A binder to this site must satisfy acidic and basic side chains that lie close together on a helix, while covering nonpolar patches on neighbouring strands and finding partners for exposed loop backbone. The target is a RelE/ParE family toxin of a type II toxin-antitoxin system from a Gammaproteobacteria bacterium, and the binder is an antibody Fv. All structures and effects described here are computed, and none has been confirmed by experiment.

Target sequence: MSVEWEPSATAELVEHVVDYAERYDPVVAYRIYDDVRERAEILDDQPRLGRPGRVRGTREFVVTGTPFILVYQVESSTVRMLRVLHGHQQWPSD

Starting design: VH: QVQLVESGGGVVQPGRSLRLSCAASGFTFSGYEMHWVRQTPDRGLEWVAIIWGDGSDKFYADSVKGRFTISRDNYKNTLYLQMNSLRAEDTAVYFCAREEPPGGGYFLIGYWGQGTLVTVSS VL: DIQMTQSPSTLSASVGDRVTITCRASQSILKYLAWYQQKPGKAPKLLIYKAKNLYTGVPSRFSGSGSGTEFTLTISGLQPDDFVTYYCLQWINLYTFGQGTKVEIK

The predicted pose of the binder on its target:
Amino acid sequence: MSVEWEPSATAELVEHVVDYAERYDPVVAYRIYDDVRERAEILDDQPRLGRPGRVRGTREFVVTGTPFILVYQVESSTVRMLRVLHGHQQWPSD
Amino acid sequence: QVQLVESGGGVVQPGRSLRLSCAASGFTFSGYEMHWVRQTPDRGLEWVAIIWGDGSDKFYADSVKGRFTISRDNYKNTLYLQMNSLRAEDTAVYFCAREEPPGGGYFLIGYWGQGTLVTVSS
Amino acid sequence: DIQMTQSPSTLSASVGDRVTITCRASQSILKYLAWYQQKPGKAPKLLIYKAKNLYTGVPSRFSGSGSGTEFTLTISGLQPDDFVTYYCLQWINLYTFGQGTKVEIK
């Protein structure tokens, strides 16, 4: 299978990384960006590793160690990234 | 100083329910993902559940899915674990835990409470 | 489901020895593996994150290596406080601990 990213999902990841860079070191943020993309690629071989998502027909993959959740869909030959969700994190926190 | 204090453990019969609490202090509770992790002498550590800081997302180990519910009250600075349909294999010390940043921009389970013992026996 | 298997379950060694603990994942977890140490009656303590990165304050005698499905924790020059239990943890997606390795004095 191949992993493809909807333009909106790519935009969400970039937005979250920019926010991460402002709170943390930009070098760390760039590495986190690469790590999320790398982790998404394992779904090529393991498309059901994520759990059934909150939206019917989607799955959610927790990018553990980061605030990110990948929302994706398994198609016949493609794993399609639909959204990148961001959770509340303590560093930096309110 | 950061404190996590678990309570609500005890002896219960199989099939019954128990609710654990974890009182948090010394930090902005709503800013942290929180975990339950359990431990037995024969199986060691087992991650049980995570809840996000605002309570928006919850995830469970397969062994407890459908029986356990993690929740939080950010006004009371308290984490909960509702355990239903308890089984003998749920016997363990249950730890409340907070995520910590070990470095490199990551977050992992890092600060642990003292644990509370749950014994499920006939 | 990702399963984590540690070996050995128990390891006997002497102060000053070099020991290696292995952790195997049922499928690739890339480098998203952590090592924890637990002393009796205490909460676990993070030693290593992302396979090889030493957590702050952890002595340099601890080192980690590996990627994909096979990982090692090496302790070079065992100290008395090191005769405790070690757990690996996968964190590529959610969390799975290994079953633990107890290091005992010979």

Residues are numbered sequentially along each chain, without an antibody numbering scheme. Binder residues are marked VH or VL, and all others belong to the target. Each round is compared with the best design so far, initially the starting design.

In round 1, the replacement VL Y32N in CDR-L1 is predicted to weaken binding greatly. The tyrosine ring lies against Asp35 and Arg39 on the target helix, whereas the shorter asparagine hardly reaches either. VL Trp91 gains packing on Arg39, but VH Tyr106 loses its packing on Ile32 and VL Gln27 its hydrogen bond to Gln46. A small polar group seems a poor substitute for a broad ring over these charged side chains.

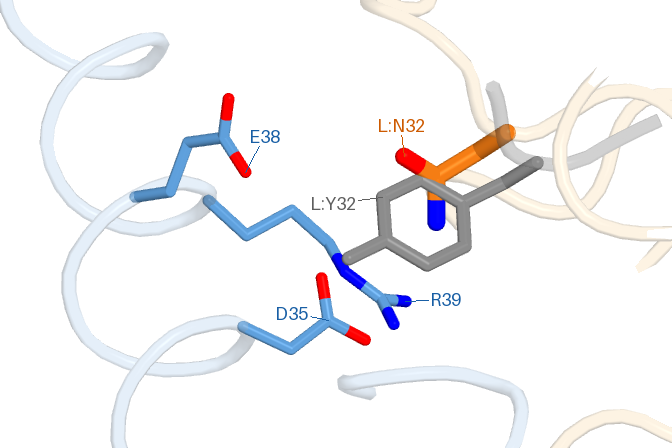
VL Y32N beside Asp35, Glu38 and Arg39, with the old side chain in gray, the new one in orange and target residues in blue. In every panel, a dashed line is a polar contact in that particular model; the text counts only contacts that most of the models share.

Round 2 introduces VL N93P in CDR-L3, and predicted binding falls sharply. The asparagine hydrogen-bonds to the backbone of Leu49 and Val62 and rests against Leu49 and Phe61. The proline variant cannot be placed on the target with confidence, so its contacts are unknown. Proline cannot donate hydrogen bonds and restricts the backbone, either of which could disrupt this anchor.

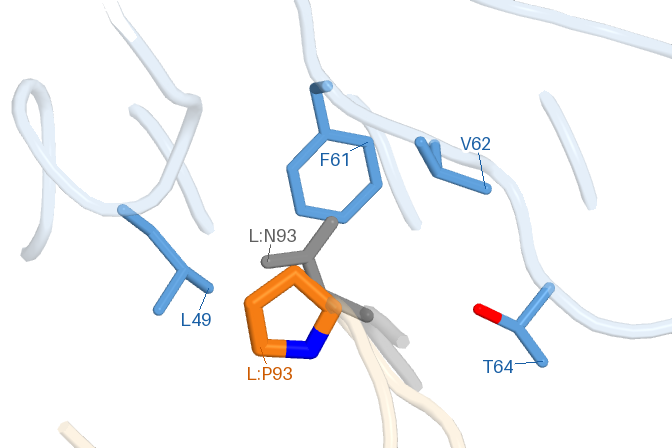
VL N93P, laid onto the earlier design's pose, with Leu49, Phe61, Val62 and Thr64.

Round 3 combines VH S30N in CDR-H1 with VL L94F in CDR-L3, a pair predicted to weaken binding severely. VH position 30 has no stable contact in either form. The phenylalanine keeps the leucine's packing on Val62 and backbone hydrogen bond to Thr64, and also reaches Arg51. However, the backbone hydrogen bond from VH Tyr60 to Arg51 is lost, as is the packing of VH Tyr106 on Ile32. The larger ring may disturb Arg51, although the effects of the two replacements cannot be separated.

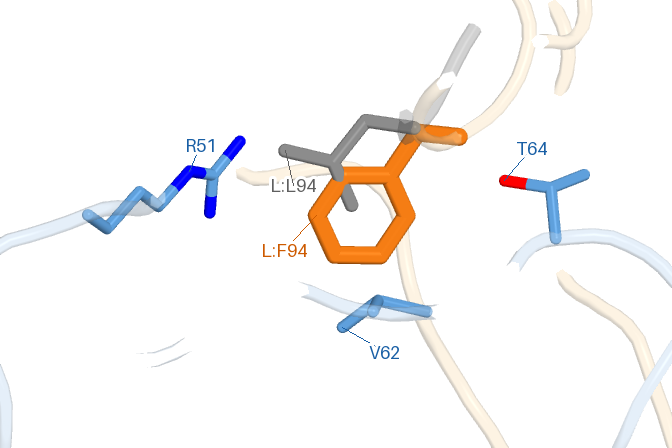
VL L94F with Arg51, Val62 and Thr64.

VH S30R, tested alone in round 4, is predicted to weaken binding. Neither the serine nor the long, positively charged arginine holds a lasting contact with the target, so the contacts do not explain this result.

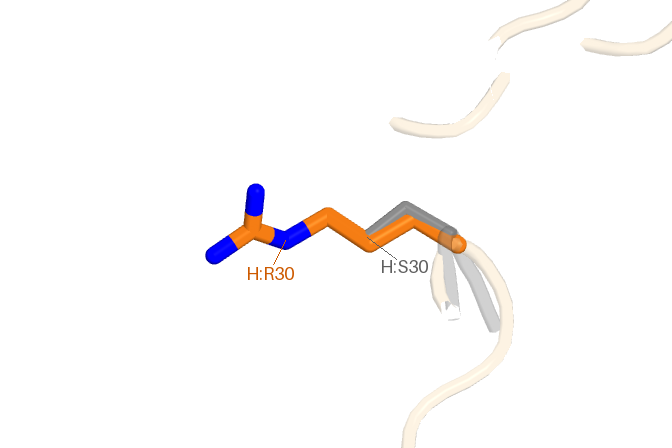
VH S30R, with the old binder laid onto the new pose and no target residue near enough to be drawn.

Round 5 makes the CDR-L1 replacement VL L30W, which also lowers predicted binding. Tryptophan lies against Glu38 and Ile42 just as leucine does. In CDR-L3, however, VL Trp91 loses its backbone hydrogen bond to Arg39, and VL Asn93 its bond to the Val62 backbone. The bulky indole probably nudges that loop out of position without adding useful coverage.

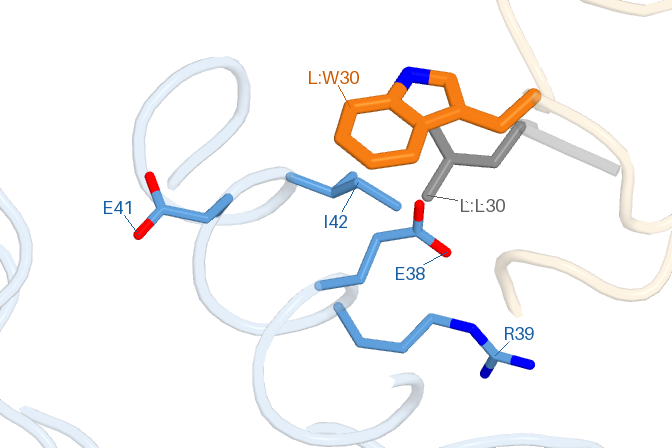
VL L30W with Glu38, Arg39, Glu41 and Ile42.

With VL L30P in round 6, the predicted loss of binding is large. Proline still meets Ile42 but no longer covers Glu38, and the Fv shifts on the target. VH Tyr106 loses its hold on Ile32 and Asp35, and the hydrogen bond between VL Gln27 and Gln46 disappears. Together with the tryptophan result, this suggests that leucine's size and flexibility help seat the binder on the helix.

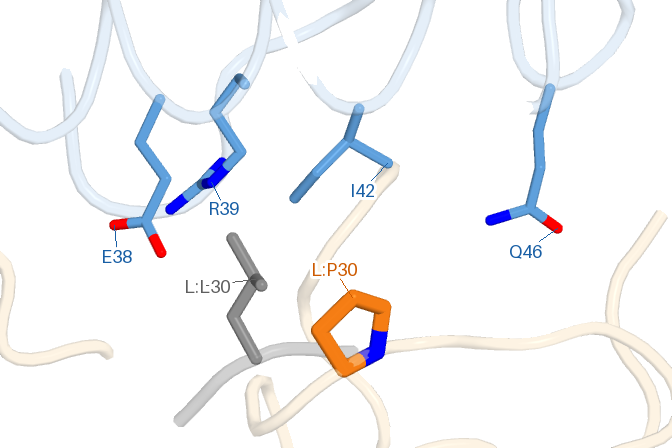
VL L30P with Glu38, Arg39, Ile42 and Gln46.

Round 7 pairs VH E100I in CDR-H3 with VL Y32V and is predicted to weaken binding greatly. Beforehand, VH Glu100 has no persistent target contact, while VL Tyr32 covers Asp35 and Arg39. Afterwards, no reliable arrangement of the complex emerges. Loss of the ring is a plausible cause, given round 1, but exchanging a charge for a hydrophobic group in CDR-H3 may also contribute.

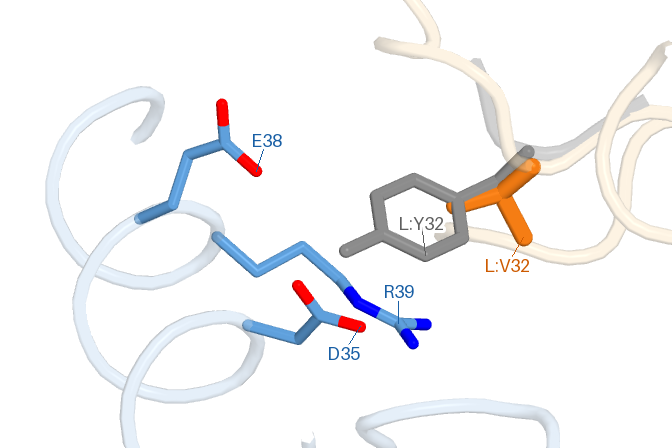
VL Y32V, laid onto the earlier design's pose, with Asp35, Glu38 and Arg39.

In round 8, VH G31D in CDR-H1 and VL Y95H in CDR-L3 together reduce predicted binding steeply. The glycine only grazes Gln89, Gln90 and Ser93, and the aspartate is similarly marginal beside His88, Gln89 and Gln90. Histidine, though smaller and more polar than tyrosine, keeps the packing on Thr64. These modest changes do not account for so large a drop, and neither replacement can be singled out.

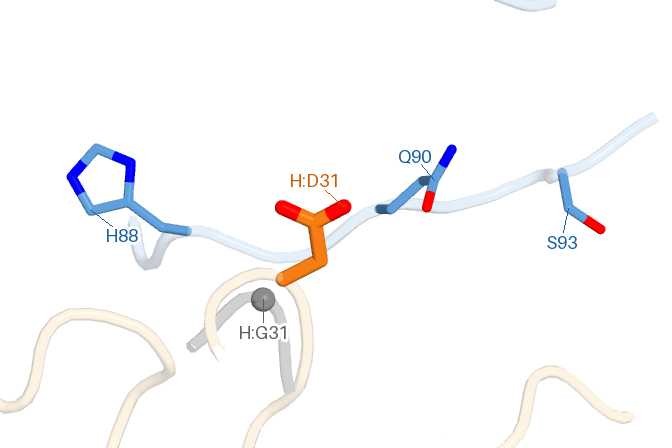
VH G31D with His88, Gln90 and Ser93.

Round 9 joins VH P101V in CDR-H3 to VL Y32T, and binding is predicted to weaken. Where the proline rests on the target's Trp91, the valine rests on its Pro92, and VH Phe107 gains packing on Gly65. Threonine gives up the tyrosine's contact with Asp35 and only brushes Arg39. Every smaller residue tried at VL position 32 thus accompanies a predicted loss, although only the asparagine is tested alone.

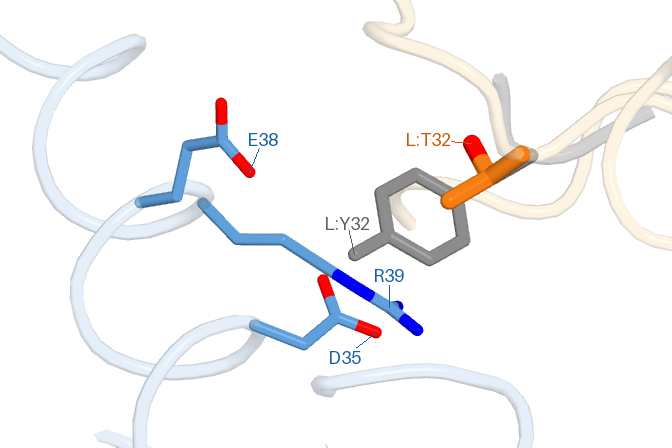
VL Y32T with Asp35, Glu38 and Arg39.

The CDR-L1 replacements VL S28G and VL L30S, made together in round 10, are predicted to weaken binding. The glycine forms a backbone hydrogen bond to Gln46, which the original serine scarcely contacts. At VL position 30, serine leaves Glu38 and keeps only a faint contact with Ile42. VH Trp52, VH Tyr60 and VH Tyr106 also lose contacts with Ile69, Arg51 and Ile32, respectively. The new bond apparently fails to offset the lost packing.

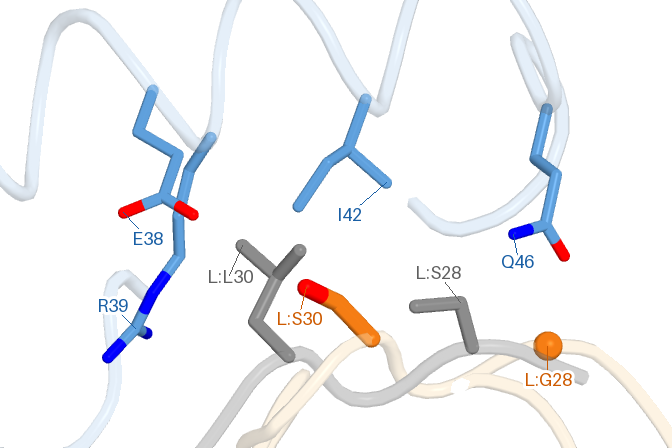
VL L30S and VL S28G with Glu38, Arg39, Ile42 and Gln46.

Round 11 tests VH Y106T in CDR-H3, which is predicted to weaken binding drastically. The tyrosine both packs against Ile32 and hydrogen-bonds to Asp35, matching the mixed character of the helix. With threonine, the binder's placement becomes too uncertain to assign contacts. Threonine retains a hydroxyl but probably lacks the reach and surface to fill both roles. None of the replacements up to this point is carried forward.

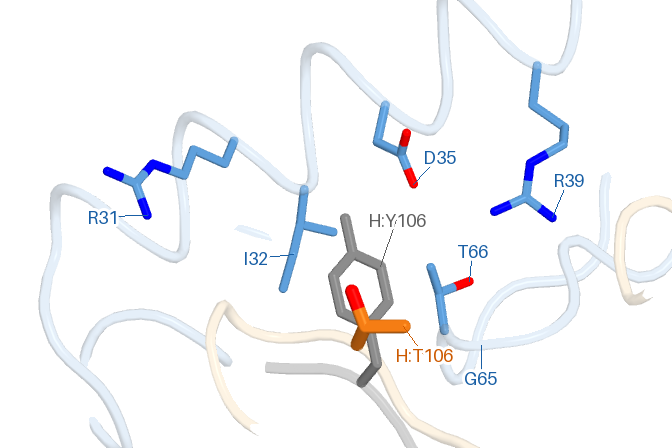
VH Y106T with Arg31, Ile32, Asp35, Arg39, Gly65 and Thr66.

In round 12, the CDR-H2 replacements VH D54G and VH S56G are predicted to strengthen binding. VH position 54 skims His88 both before and after, while VH position 56 goes from no stable contact to light contact with Gly87 and His88. The clearer gains are elsewhere: VH Glu33 hydrogen-bonds to His88, and VH Trp52 packs against Val62. The glycines may let CDR-H2 settle closer to the target loop, though their individual shares are unknown. Both are kept, and this variant becomes the best design so far.

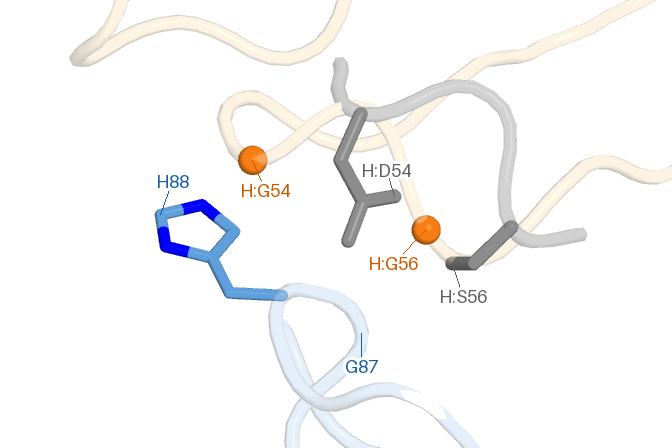
VH D54G and VH S56G with Gly87 and His88.

Round 13 adds VL L94I, and predicted binding weakens. In the best design so far, this leucine packs against both Arg51 and Val62. Isoleucine preserves the Val62 contact and the backbone hydrogen bond to Thr64 but loses Arg51. Since phenylalanine reaches Arg51 in round 3 without benefit to that design, overall shape probably matters more than this contact alone. The leucine stays.

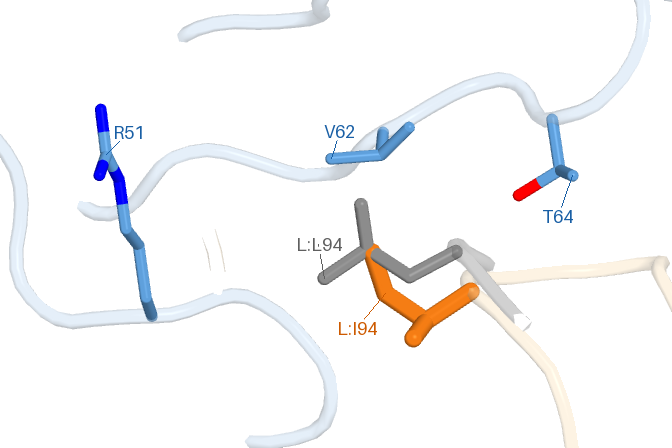
VL L94I with Arg51, Val62 and Thr64.

VL Q27L, in CDR-L1, is predicted to strengthen binding in round 14. Glutamine both hydrogen-bonds to Gln46 and packs against it, whereas leucine keeps only the packing. A salt bridge between VL Lys31 and Glu38 is also lost. The contacts therefore do not explain the gain, although an exposed hydrogen bond may be worth little in competition with water. The leucine joins the glycines in the best design so far.

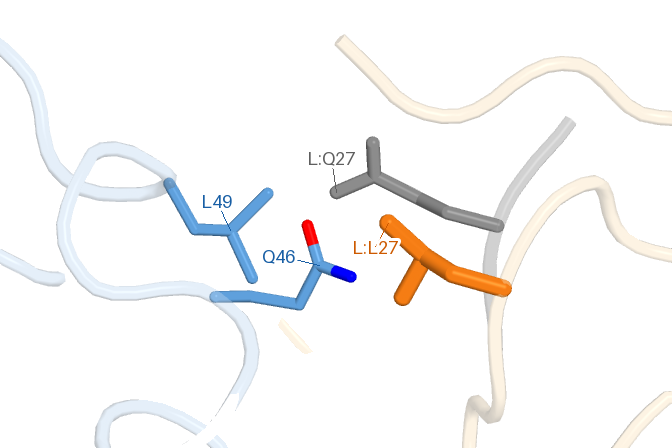
VL Q27L with Gln46 and Leu49.

Round 15 makes the CDR-H2 replacement VH D57T, and predicted binding strengthens. The aspartate forms a salt bridge with Arg54 and lies against Ile69 and Gly87. Threonine gives up that packing but hydrogen-bonds to Arg54 and to the Gly87 backbone. A neutral hydroxyl can both donate and accept hydrogen bonds, and it is likely cheaper to bury than a carboxylate. This replacement is also kept.

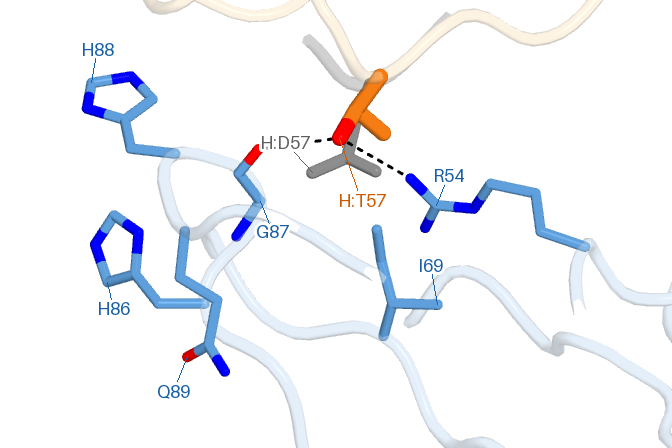
VH D57T with Arg54, Ile69, His86, Gly87, His88 and Gln89.

The best design overall carries VH D54G, VH S56G, VH D57T and VL Q27L. It is predicted to bind much more strongly than the starting design, and its interface is modelled with confidence.

Final design: VH: QVQLVESGGGVVQPGRSLRLSCAASGFTFSGYEMHWVRQTPDRGLEWVAIIWGGGGTKFYADSVKGRFTISRDNYKNTLYLQMNSLRAEDTAVYFCAREEPPGGGYFLIGYWGQGTLVTVSS VL: DIQMTQSPSTLSASVGDRVTITCRASLSILKYLAWYQQKPGKAPKLLIYKAKNLYTGVPSRFSGSGSGTEFTLTISGLQPDDFVTYYCLQWINLYTFGQGTKVEIK

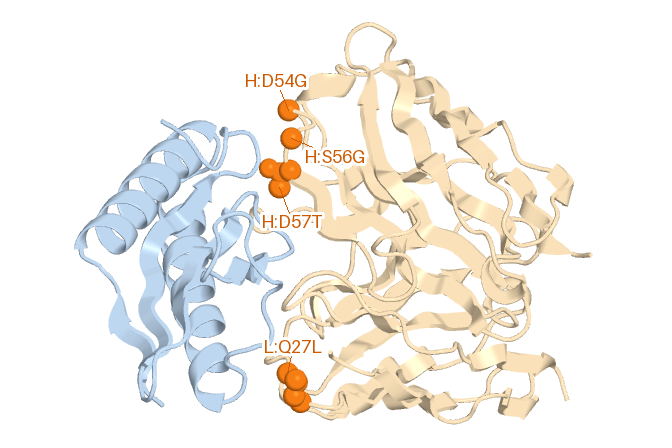
The whole final complex, with the target in pale blue, the binder in pale orange and side chains that differ from the start as orange spheres.

On the target helix, the predictions favor large aromatic side chains that also carry a hydroxyl: VH Tyr106 over Ile32 and Asp35, and VL Tyr32 over Asp35, Glu38 and Arg39. Beside them, VL position 30 is best served by a medium aliphatic residue, leucine, against Glu38 and Ile42. In CDR-L3, they favor VL Asn93 for its hydrogen bonds to the target backbone and VL Leu94 for its fit against Arg51 and Val62. VH Trp52 and VH Phe59 cover Val62 and Ile69, and VH Asp62 and VL Lys50 pair with Arg51 and Asp35, though these positions remain untested.

The predicted gains come from the glycine pair at VH positions 54 and 56 near His88, a neutral hydroxyl at VH position 57 between Arg54 and Gly87, and a nonpolar side chain at VL position 27 against Gln46. The predictions disfavor shrinking either tyrosine on the helix, proline at VL positions 30 or 93, extra bulk at VL position 30, isoleucine at VL position 94 and arginine at VH position 30.